# Shaping a nanobody against a Pseudonocardia DUF222 protein

A histidine stands on a helix of our target, a DUF222 domain-containing protein from Pseudonocardia, and hydrogen-bonds to the starting nanobody. Around it lie nonpolar side chains and a few acidic and polar ones.

Target sequence: MSPSTNQPLLTPRHLAMLRAVAAGRGEALCGCEPDLLIDGRFCDHLATHELFHAGLIITAEPGPIGRRVAADITDIGRQALTVA

Starting nanobody: QVQLQESGGGLVQAGGSLRLSCAASGRTSSINAVGWFRKAPGKEREFVAAILLLFGLTYYADSVKGRFAFSRDNAKNTVYLQMNSLKPEDTAVYYCVAEKRPRSLEMTEEEVDYWGQGTQVTVSS

Modelled complex:
């Protein structure tokens, strides 16, 4: 097996991003790998991909590449906030 | 393509313990959640437990909560389900399952991407 990383933890950055999305402050820039904006500013790219890939956040609706749509927190994302 | 191989099933007396293993091979980097379903005779297949691999988040069906626990060995691409305080009603074929893009920790059969072959667990009274 090719171990690329230790198990990543939910860092304060991840939790801050999740809380902001849960509060309705998140937008996704649609694409194959969506970007996240909080209050109109792009978030860390790696943390964004980790949250989307793990299913903690999701786009509220589909959109063409380049469209900004709301970002939503999922049930898994809410669980992560409770454990933290 | 991902292959899942279960092991650790068998016969145990009520109150006993077993540890199920699920080893993944193939394109395992595409897998983001692993879980278990079980099929008992005369019952529909039911969700048992799941773990989100990236952050280690777990979710258990109410019927097993507090008795079953995940652990894992990332170096071996293997997750374990420790099953304690087993009851005759836990008797079933247990299937390891995996999802590429989980949307919830409580998995549904229609969202599962990969299924193992199943391992028999029999709990005698």
């Amino acid at each position: 097996m090719s171990p690329s990383t230790n198990q990543p933890l939910l860092t304060p950055r991840h939790l801050a991003m999740l809380r902001a999305v849960a509060a309705g402050r998140g937008e996704a820039l649609c694409g194959c790998e969506p970007d996240l904006l909080i209050d109109g500013r792009f978030c860390d790219h790696l943390a964004t991909h980790e949250l989307f890939h793990a299913g903690l956040i999701i786009t509220a609706e589909p959109g063409p590449i380049g469209r900004r749509v709301a970002a939503d927190i999922t049930d898994i994302g809410r669980q992560a906030l409770t454990v933290a | 393509q991902v292959q899942l191989q279960e092991s650790g099933g068998g016969l145990v007396q009520a109150g006993g313990s077993l540890r199920l293993s699920c080893a993944a091979s193939g394109r395992t980097s595409s897998i983001n959640a692993v879980g278990w379903f079980r099929k008992a005779p005369g019952k529909e297949r039911e969700f048992v437990a799941a773990i989100l691999l990236l952050f280690g988040l777990t979710y258990y069906a109410d019927s097993v909560k507090g008795r079953f626990a995940f652990s894992r060995d990332n170096a071996k691409n293997t997750v374990y389900l420790q099953m304690n305080s087993l009851k005759p009603e836990d008797t079933a074929v247990y299937y390891c399952v995996a999802e590429k893009r989980p949307r919830s920790l409580e998995m549904t059969e229609e969202e599962v991407d990969y299924w193992g072959q199943g391992t028999q667990v029999t709990v005698s009274s």

All structures and binding effects here are model predictions, so experiments might disagree. Numbering runs sequentially along each chain, with no antibody scheme. Substitutions are always in the binder, mostly in its CDR loops.

## Mutant 1: L54F

Q: The binder's Leu54, in CDR2, rests against the target's Pro8, Glu50 and Ala54. If the starting design acquires L54F, which way does binding move?

A: Sharply upward, most likely. Phe54 keeps those partners and adds the target's His53, although framework Arg72 loses its packing against the target's Gln7. The broad ring probably covers this patch better than leucine does. L54F is carried forward.

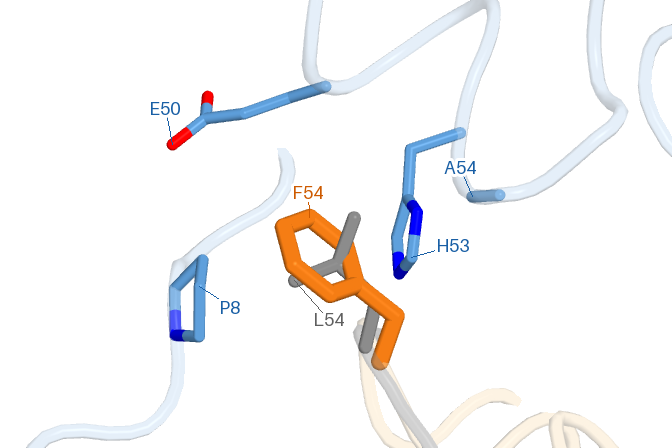
L54F beside the target's Pro8, Glu50, His53 and Ala54, with the old side chain gray, the new one orange and target residues blue. Only one of the repeated predictions is pictured each time, with dashes for its possible hydrogen bonds; the description keeps to bonds found in a majority of the models.

## Mutant 2: L105R

Q: Leu105, in CDR3, leans on the target's Gln79 and hydrogen-bonds to it through the backbone. Can L105R out-bind the best design so far?

A: No, it is predicted to fall short. Arg105 gains a salt bridge and hydrogen bonds with the target's Asp75, but loses the backbone bond to Gln79. The exposed charge pair may not repay the loss of leucine's fit.

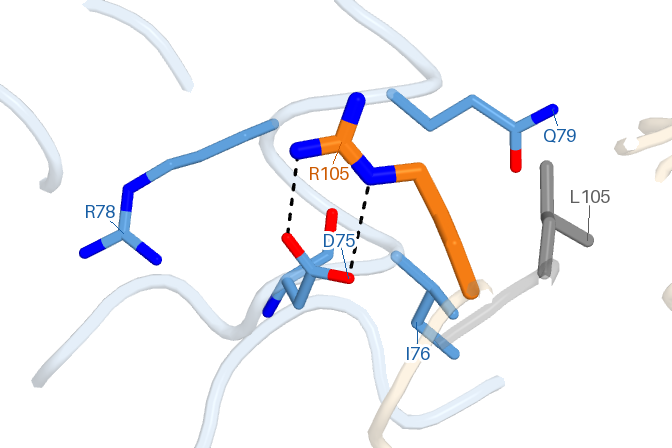
L105R with the target's Asp75, Ile76, Arg78 and Gln79.

## Mutant 3: L52T and P102G

Q: Leu52, in CDR2, grazes the target's Ala54, Leu56 and Ile76, while Pro102, in CDR3, lies against Ile76. Would L52T with P102G bind less well?

A: Yes, less well, according to the model. Thr52 contacts Ile76, but Gly102 hardly reaches it. Lost nonpolar bulk or a looser loop could be responsible, and the two effects cannot be separated.

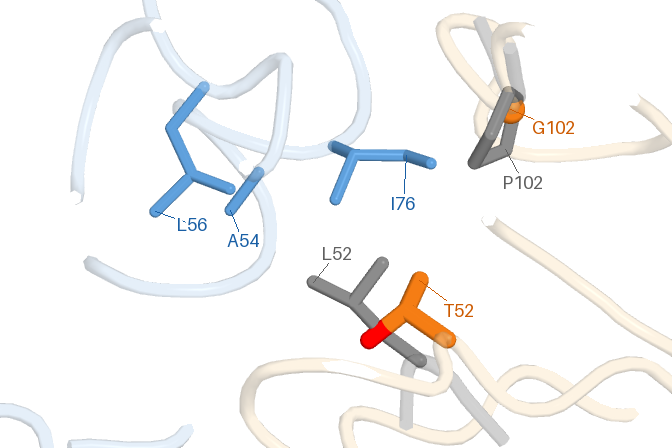
L52T and P102G with the target's Ala54, Leu56 and Ile76.

## Mutant 4: A33T and V34M

Q: Ala33 and Val34, in CDR1, make no lasting contact with the target. Would swapping in A33T with V34M improve our design?

A: Yes, it is a predicted improvement. Neither new residue has a steady target contact, so contacts do not explain the gain. The pair may support the binding loops from within. Both are carried forward.

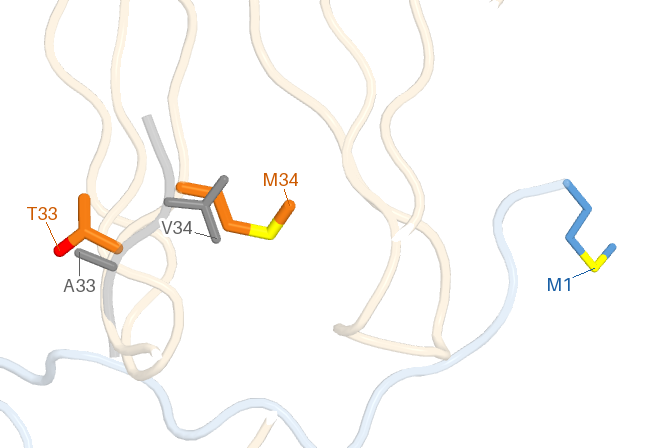
A33T and V34M, drawn with the target's Met1.

## Mutant 5: F55P

Q: Phe55, in CDR2, nestles among the target's Pro8, Leu9, Leu10, His14, Glu50, Ala54 and Leu56. Before ordering F55P, should we expect better or worse binding?

A: Much worse, by prediction, and the model finds no reliable binding arrangement. Proline probably cannot fill this largely hydrophobic pocket, and it also constrains the backbone.

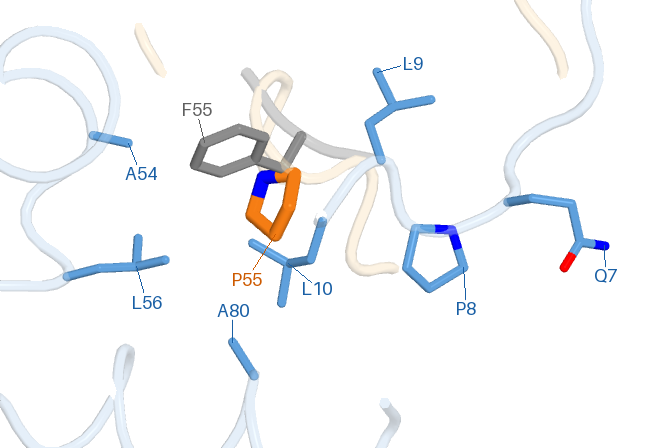
F55P with target residues including Pro8, Leu9, Leu10, Ala54 and Leu56.

## Mutant 6: L105I

Q: Leu105 now touches the target's Ile76 and Gln79, with its backbone bonded to Gln79. Does L105I improve or worsen binding?

A: It worsens predicted binding greatly. Ile105 touches Asp75 and Gln79, giving up Ile76 and the backbone bond, and the binder's Ser104 loses its own bond to Gln79. Isoleucine branches closer to the backbone than leucine, which may unseat the loop.

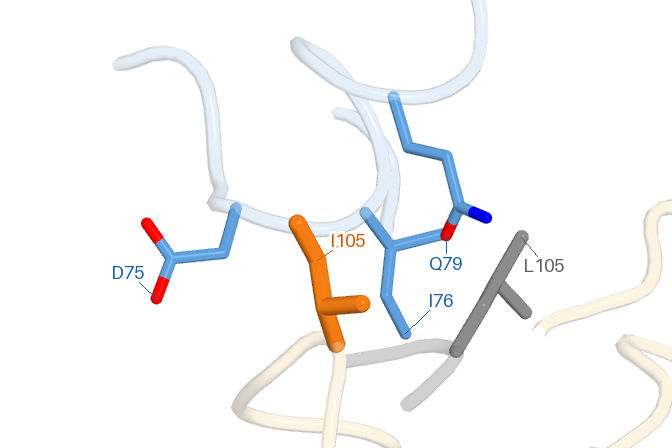
L105I with the target's Asp75, Ile76 and Gln79.

## Mutant 7: L57V and L105I

Q: Leu57, in CDR2, meets the target's Leu10 and Ala80, while Leu105 holds Ile76 and Gln79. If the best design so far acquires L57V and L105I, where does binding go?

A: Far downward, most likely, and the complex cannot be placed with confidence. L105I alone still gives a defined interface, so the shorter valine may add damage of its own.

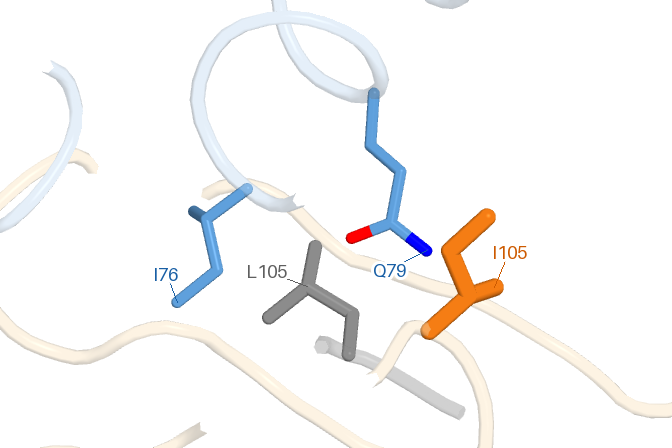
L105I with the target's Ile76 and Gln79, the mutant laid onto the earlier design's pose.

## Mutant 8: Y59R and S104F

Q: Tyr59, in CDR2, brushes the target's Gln79, and Ser104, in CDR3, hydrogen-bonds to it. Can Y59R with S104F out-bind the best design so far?

A: No, it is computed to fall far short. Arg59 finds no steady partner, Phe104 lies against the target's Asp75, and the binder's Leu105 stops packing against Gln79. A phenyl ring cannot replace serine's hydrogen bond, though either substitution could cause the drop.

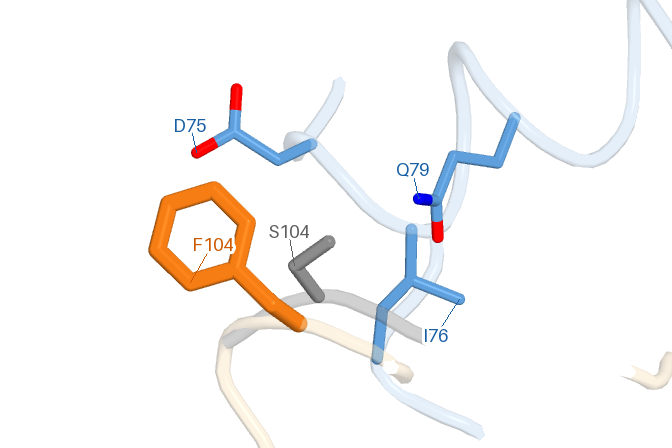
S104F with the target's Asp75, Ile76 and Gln79.

## Mutant 9: P102S and S104N

Q: Pro102 sits against the target's Ile76, and Ser104 bonds to Gln79. Would P102S with S104N bind less well?

A: No, it is expected to bind better. Ser102 only skims Ile76, but Asn104 hydrogen-bonds to both Asp75 and Gln79. The binder's Arg103 also gains contact with the target's Thr74 and a backbone bond to Asp75. This richer network plausibly explains the gain, though credit belongs to the pair. Both are carried forward.

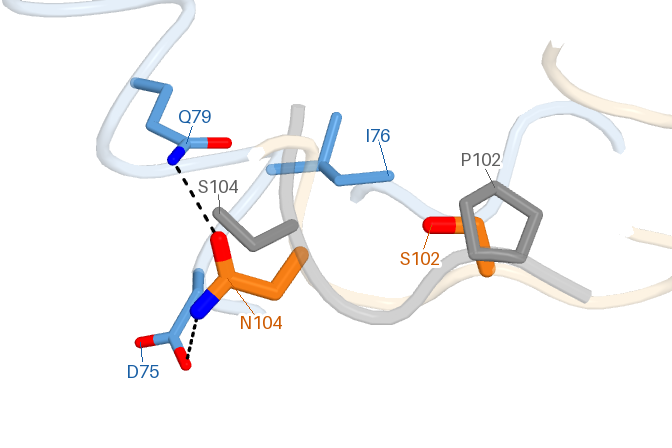
P102S and S104N with the target's Asp75, Ile76 and Gln79.

## Mutant 10: R103Y

Q: Arg103, in CDR3, lies along the target's Ile58 and Thr74 and pairs backbone to backbone with Asp75 and Ile76. Would swapping in R103Y improve our design?

A: No, the model sees a major setback. Tyr103 keeps all those contacts and adds the target's Gly55, so contacts do not account for it. Arginine's charge or flexibility may matter.

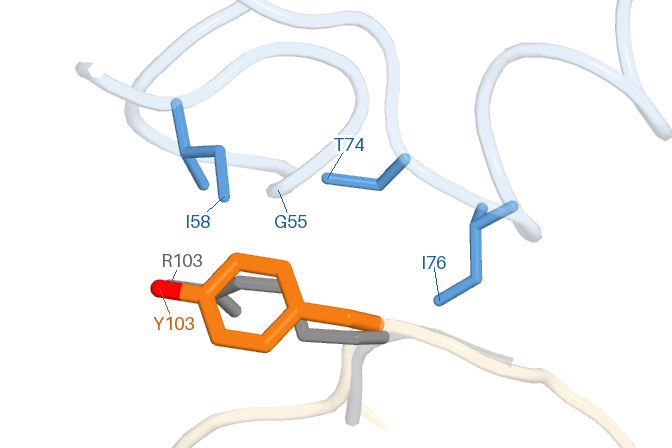
R103Y with the target's Gly55, Ile58, Thr74 and Ile76.

## Mutant 11: N32S and N104R

Q: Asn32, in CDR1, now just reaches the target's Ala54, while Asn104 bonds to Asp75 and Gln79. Is N32S with N104R, if we order it, likely to bind better or worse?

A: Worse; predicted binding drops steeply. Ser32 has no steady contact, Arg104 only grazes Ile76 and Gln79, and the binder's Arg103 loses both backbone bonds. Arginine may be too long for position 104, but it is not tested alone.

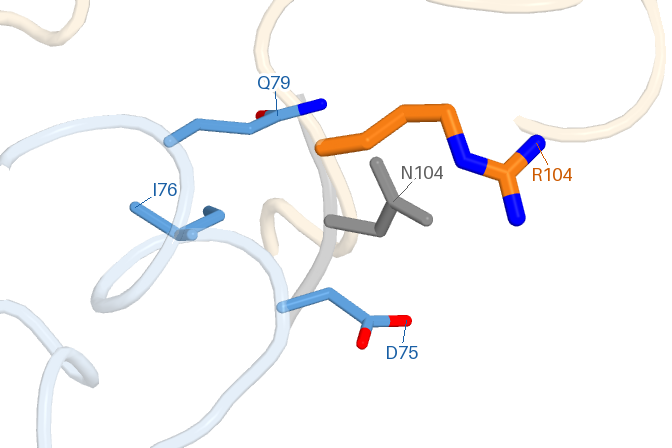
N104R with the target's Asp75, Ile76 and Gln79.

## Mutant 12: F54P and R103S

Q: Phe54 covers the target's Pro8, Glu50, His53 and Ala54, and Arg103 engages Ile58, Thr74, Asp75 and Ile76. Does F54P with R103S improve or worsen binding?

A: It worsens modelled binding considerably, and the nanobody shifts position. Pro54 touches only Ala54, and Ser103 keeps only the backbone bond to Ile76. Shrinking both side chains probably weakens two footholds at once.

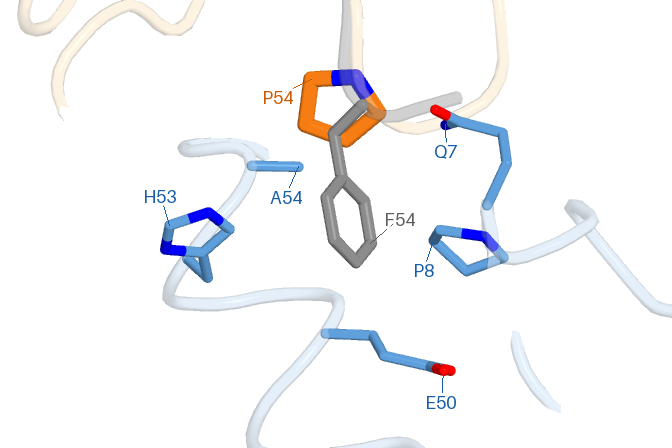
F54P with the target's Gln7, Pro8, Glu50, His53 and Ala54.

## Mutant 13: L105I

Q: Leu105 still holds the target's Ile76 and Gln79, now with Asn104 as its neighbour. If this version acquires L105I, which way does binding move?

A: Steeply downward, most likely. Ile105 touches only Asp75, and Asn104 loses its hold on that residue. Again the branching position seems to disturb the surrounding loop.

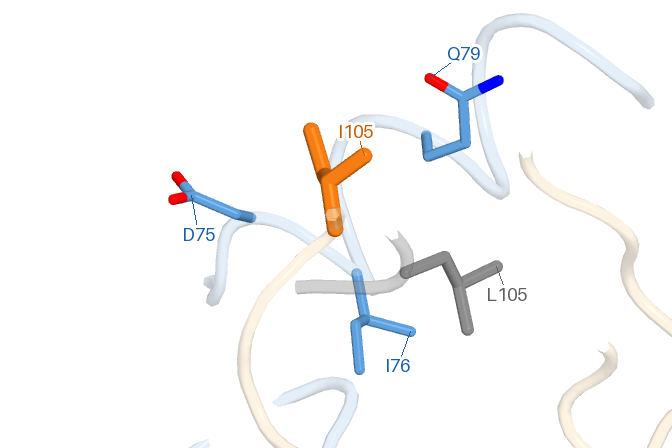
L105I with the target's Asp75, Ile76 and Gln79.

## Mutant 14: L57V and L105I

Q: Leu57 now rests on the target's Ala80 and Val83, and Leu105 on Ile76 and Gln79. Can L57V with L105I out-bind the best design so far?

A: No, it falls well short in the prediction, with no trustworthy docking. Both leucines meet the same target helix, and changing both may leave too little grip on it.

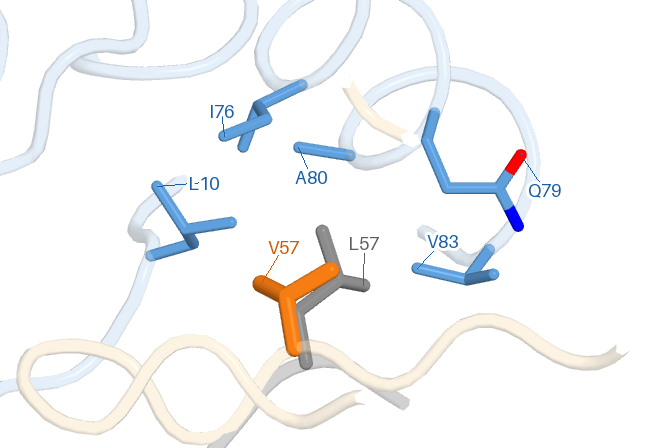
L57V with the target's Leu10, Ile76, Gln79, Ala80 and Val83.

## Mutant 15: L57V and R103Y

Q: Leu57 contacts the target's Ala80 and Val83, while Arg103 spans Ile58, Thr74, Asp75 and Ile76. Would L57V with R103Y bind less well?

A: Yes, far less well by prediction, and its placement is uncertain. R103Y alone keeps a defined interface, which again suggests that valine lacks the reach needed at position 57.

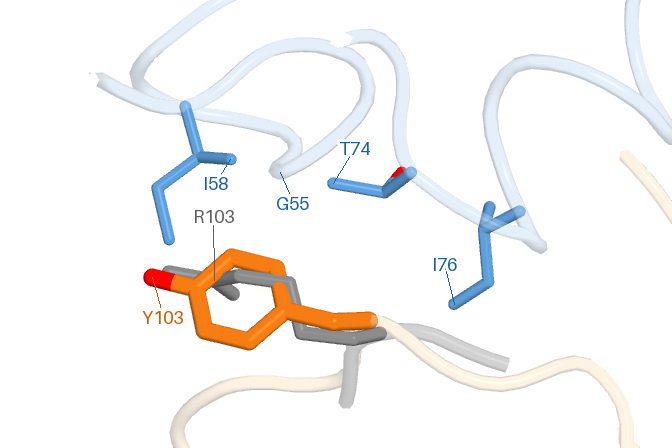
R103Y with the target's Gly55, Ile58, Thr74 and Ile76.

## Mutant 16: R103Y and L105I

Q: Arg103 and Leu105 flank Asn104, bonding through their backbones to the target's Asp75, Ile76 and Gln79. Would swapping in R103Y with L105I improve our design?

A: No, it is a large predicted setback, as each is separately. Tyr103 keeps its backbone bonds, but Ile105 loses its own, and Asn104 lets go of Asp75 and Gln79. The network appears to depend on the shapes of the flanking residues.

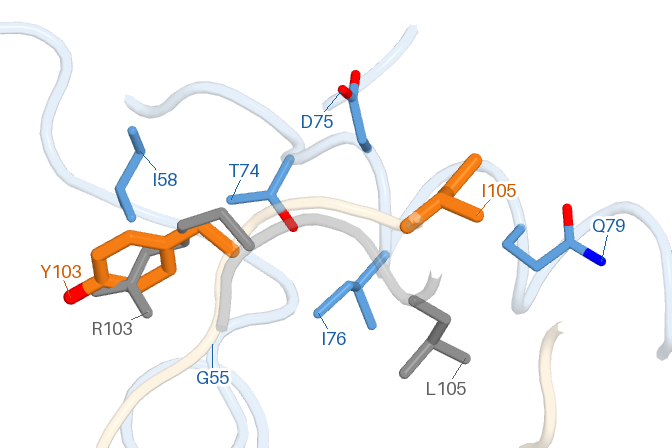
R103Y and L105I with the target's Gly55, Ile58, Thr74, Asp75, Ile76 and Gln79.

## Mutant 17: R103M

Q: Arg103 lays its side chain on the target's Ile58 and Thr74, and its backbone bonds to Asp75 and Ile76. Should an order of R103M be expected to bind better or worse?

A: Much worse, the model says. Met103 keeps the packing but loses both backbone bonds, and the binder's Asn104 and Leu105 lose their bonds to Gln79. Since flexible methionine and aromatic tyrosine both fare poorly, arginine's charged tip may be what counts, although no salt bridge is seen.

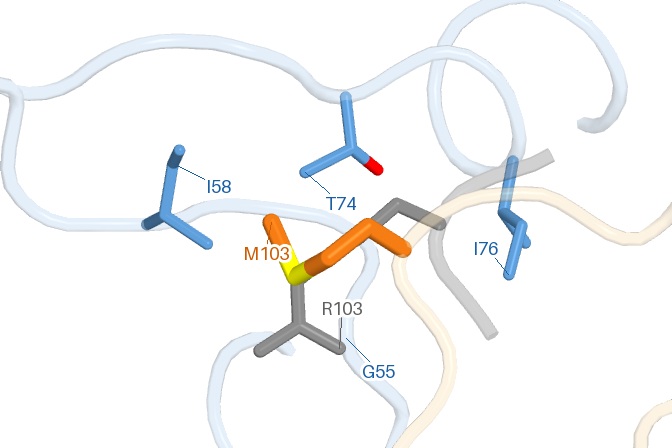
R103M with the target's Gly55, Ile58, Thr74 and Ile76.

## What this target wants

The best design overall is mutant 9, carrying A33T, V34M, L54F, P102S and S104N. It is predicted to bind far better than the start, with a confidently modelled interface.

Final nanobody: QVQLQESGGGLVQAGGSLRLSCAASGRTSSINTMGWFRKAPGKEREFVAAILLFFGLTYYADSVKGRFAFSRDNAKNTVYLQMNSLKPEDTAVYYCVAEKRSRNLEMTEEEVDYWGQGTQVTVSS

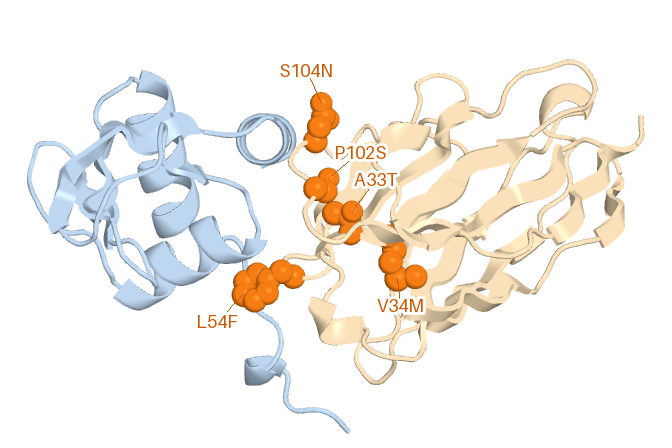
The final complex, with the target pale blue, the binder pale orange and side chains that differ from the start as orange spheres.

In CDR2, the predictions favor large hydrophobic side chains: Phe54 over the target's Pro8 and His53, Phe55 among Leu9, Leu10 and Leu56, and Leu57 against Ala80 and Val83. The binder's Leu52 and Tyr59 add contacts with the target's Ile76 and Gln79.

In CDR3, they favor arginine at 103, a compact hydrogen-bonding residue at 104 and leucine at 105, together gripping the target from Thr74 to Gln79. Asn104 is supported only alongside Ser102, and CDR1's Thr33 and Met34 likewise only as a pair.

The predictions argue against proline at 55, uncharged replacements at 103, and isoleucine or arginine at 105. Proline at 54, valine at 57 and bulky residues at 104 also look unfavorable, though each appears only in combination. Extra contacts, even a salt bridge, do not guarantee better predicted binding.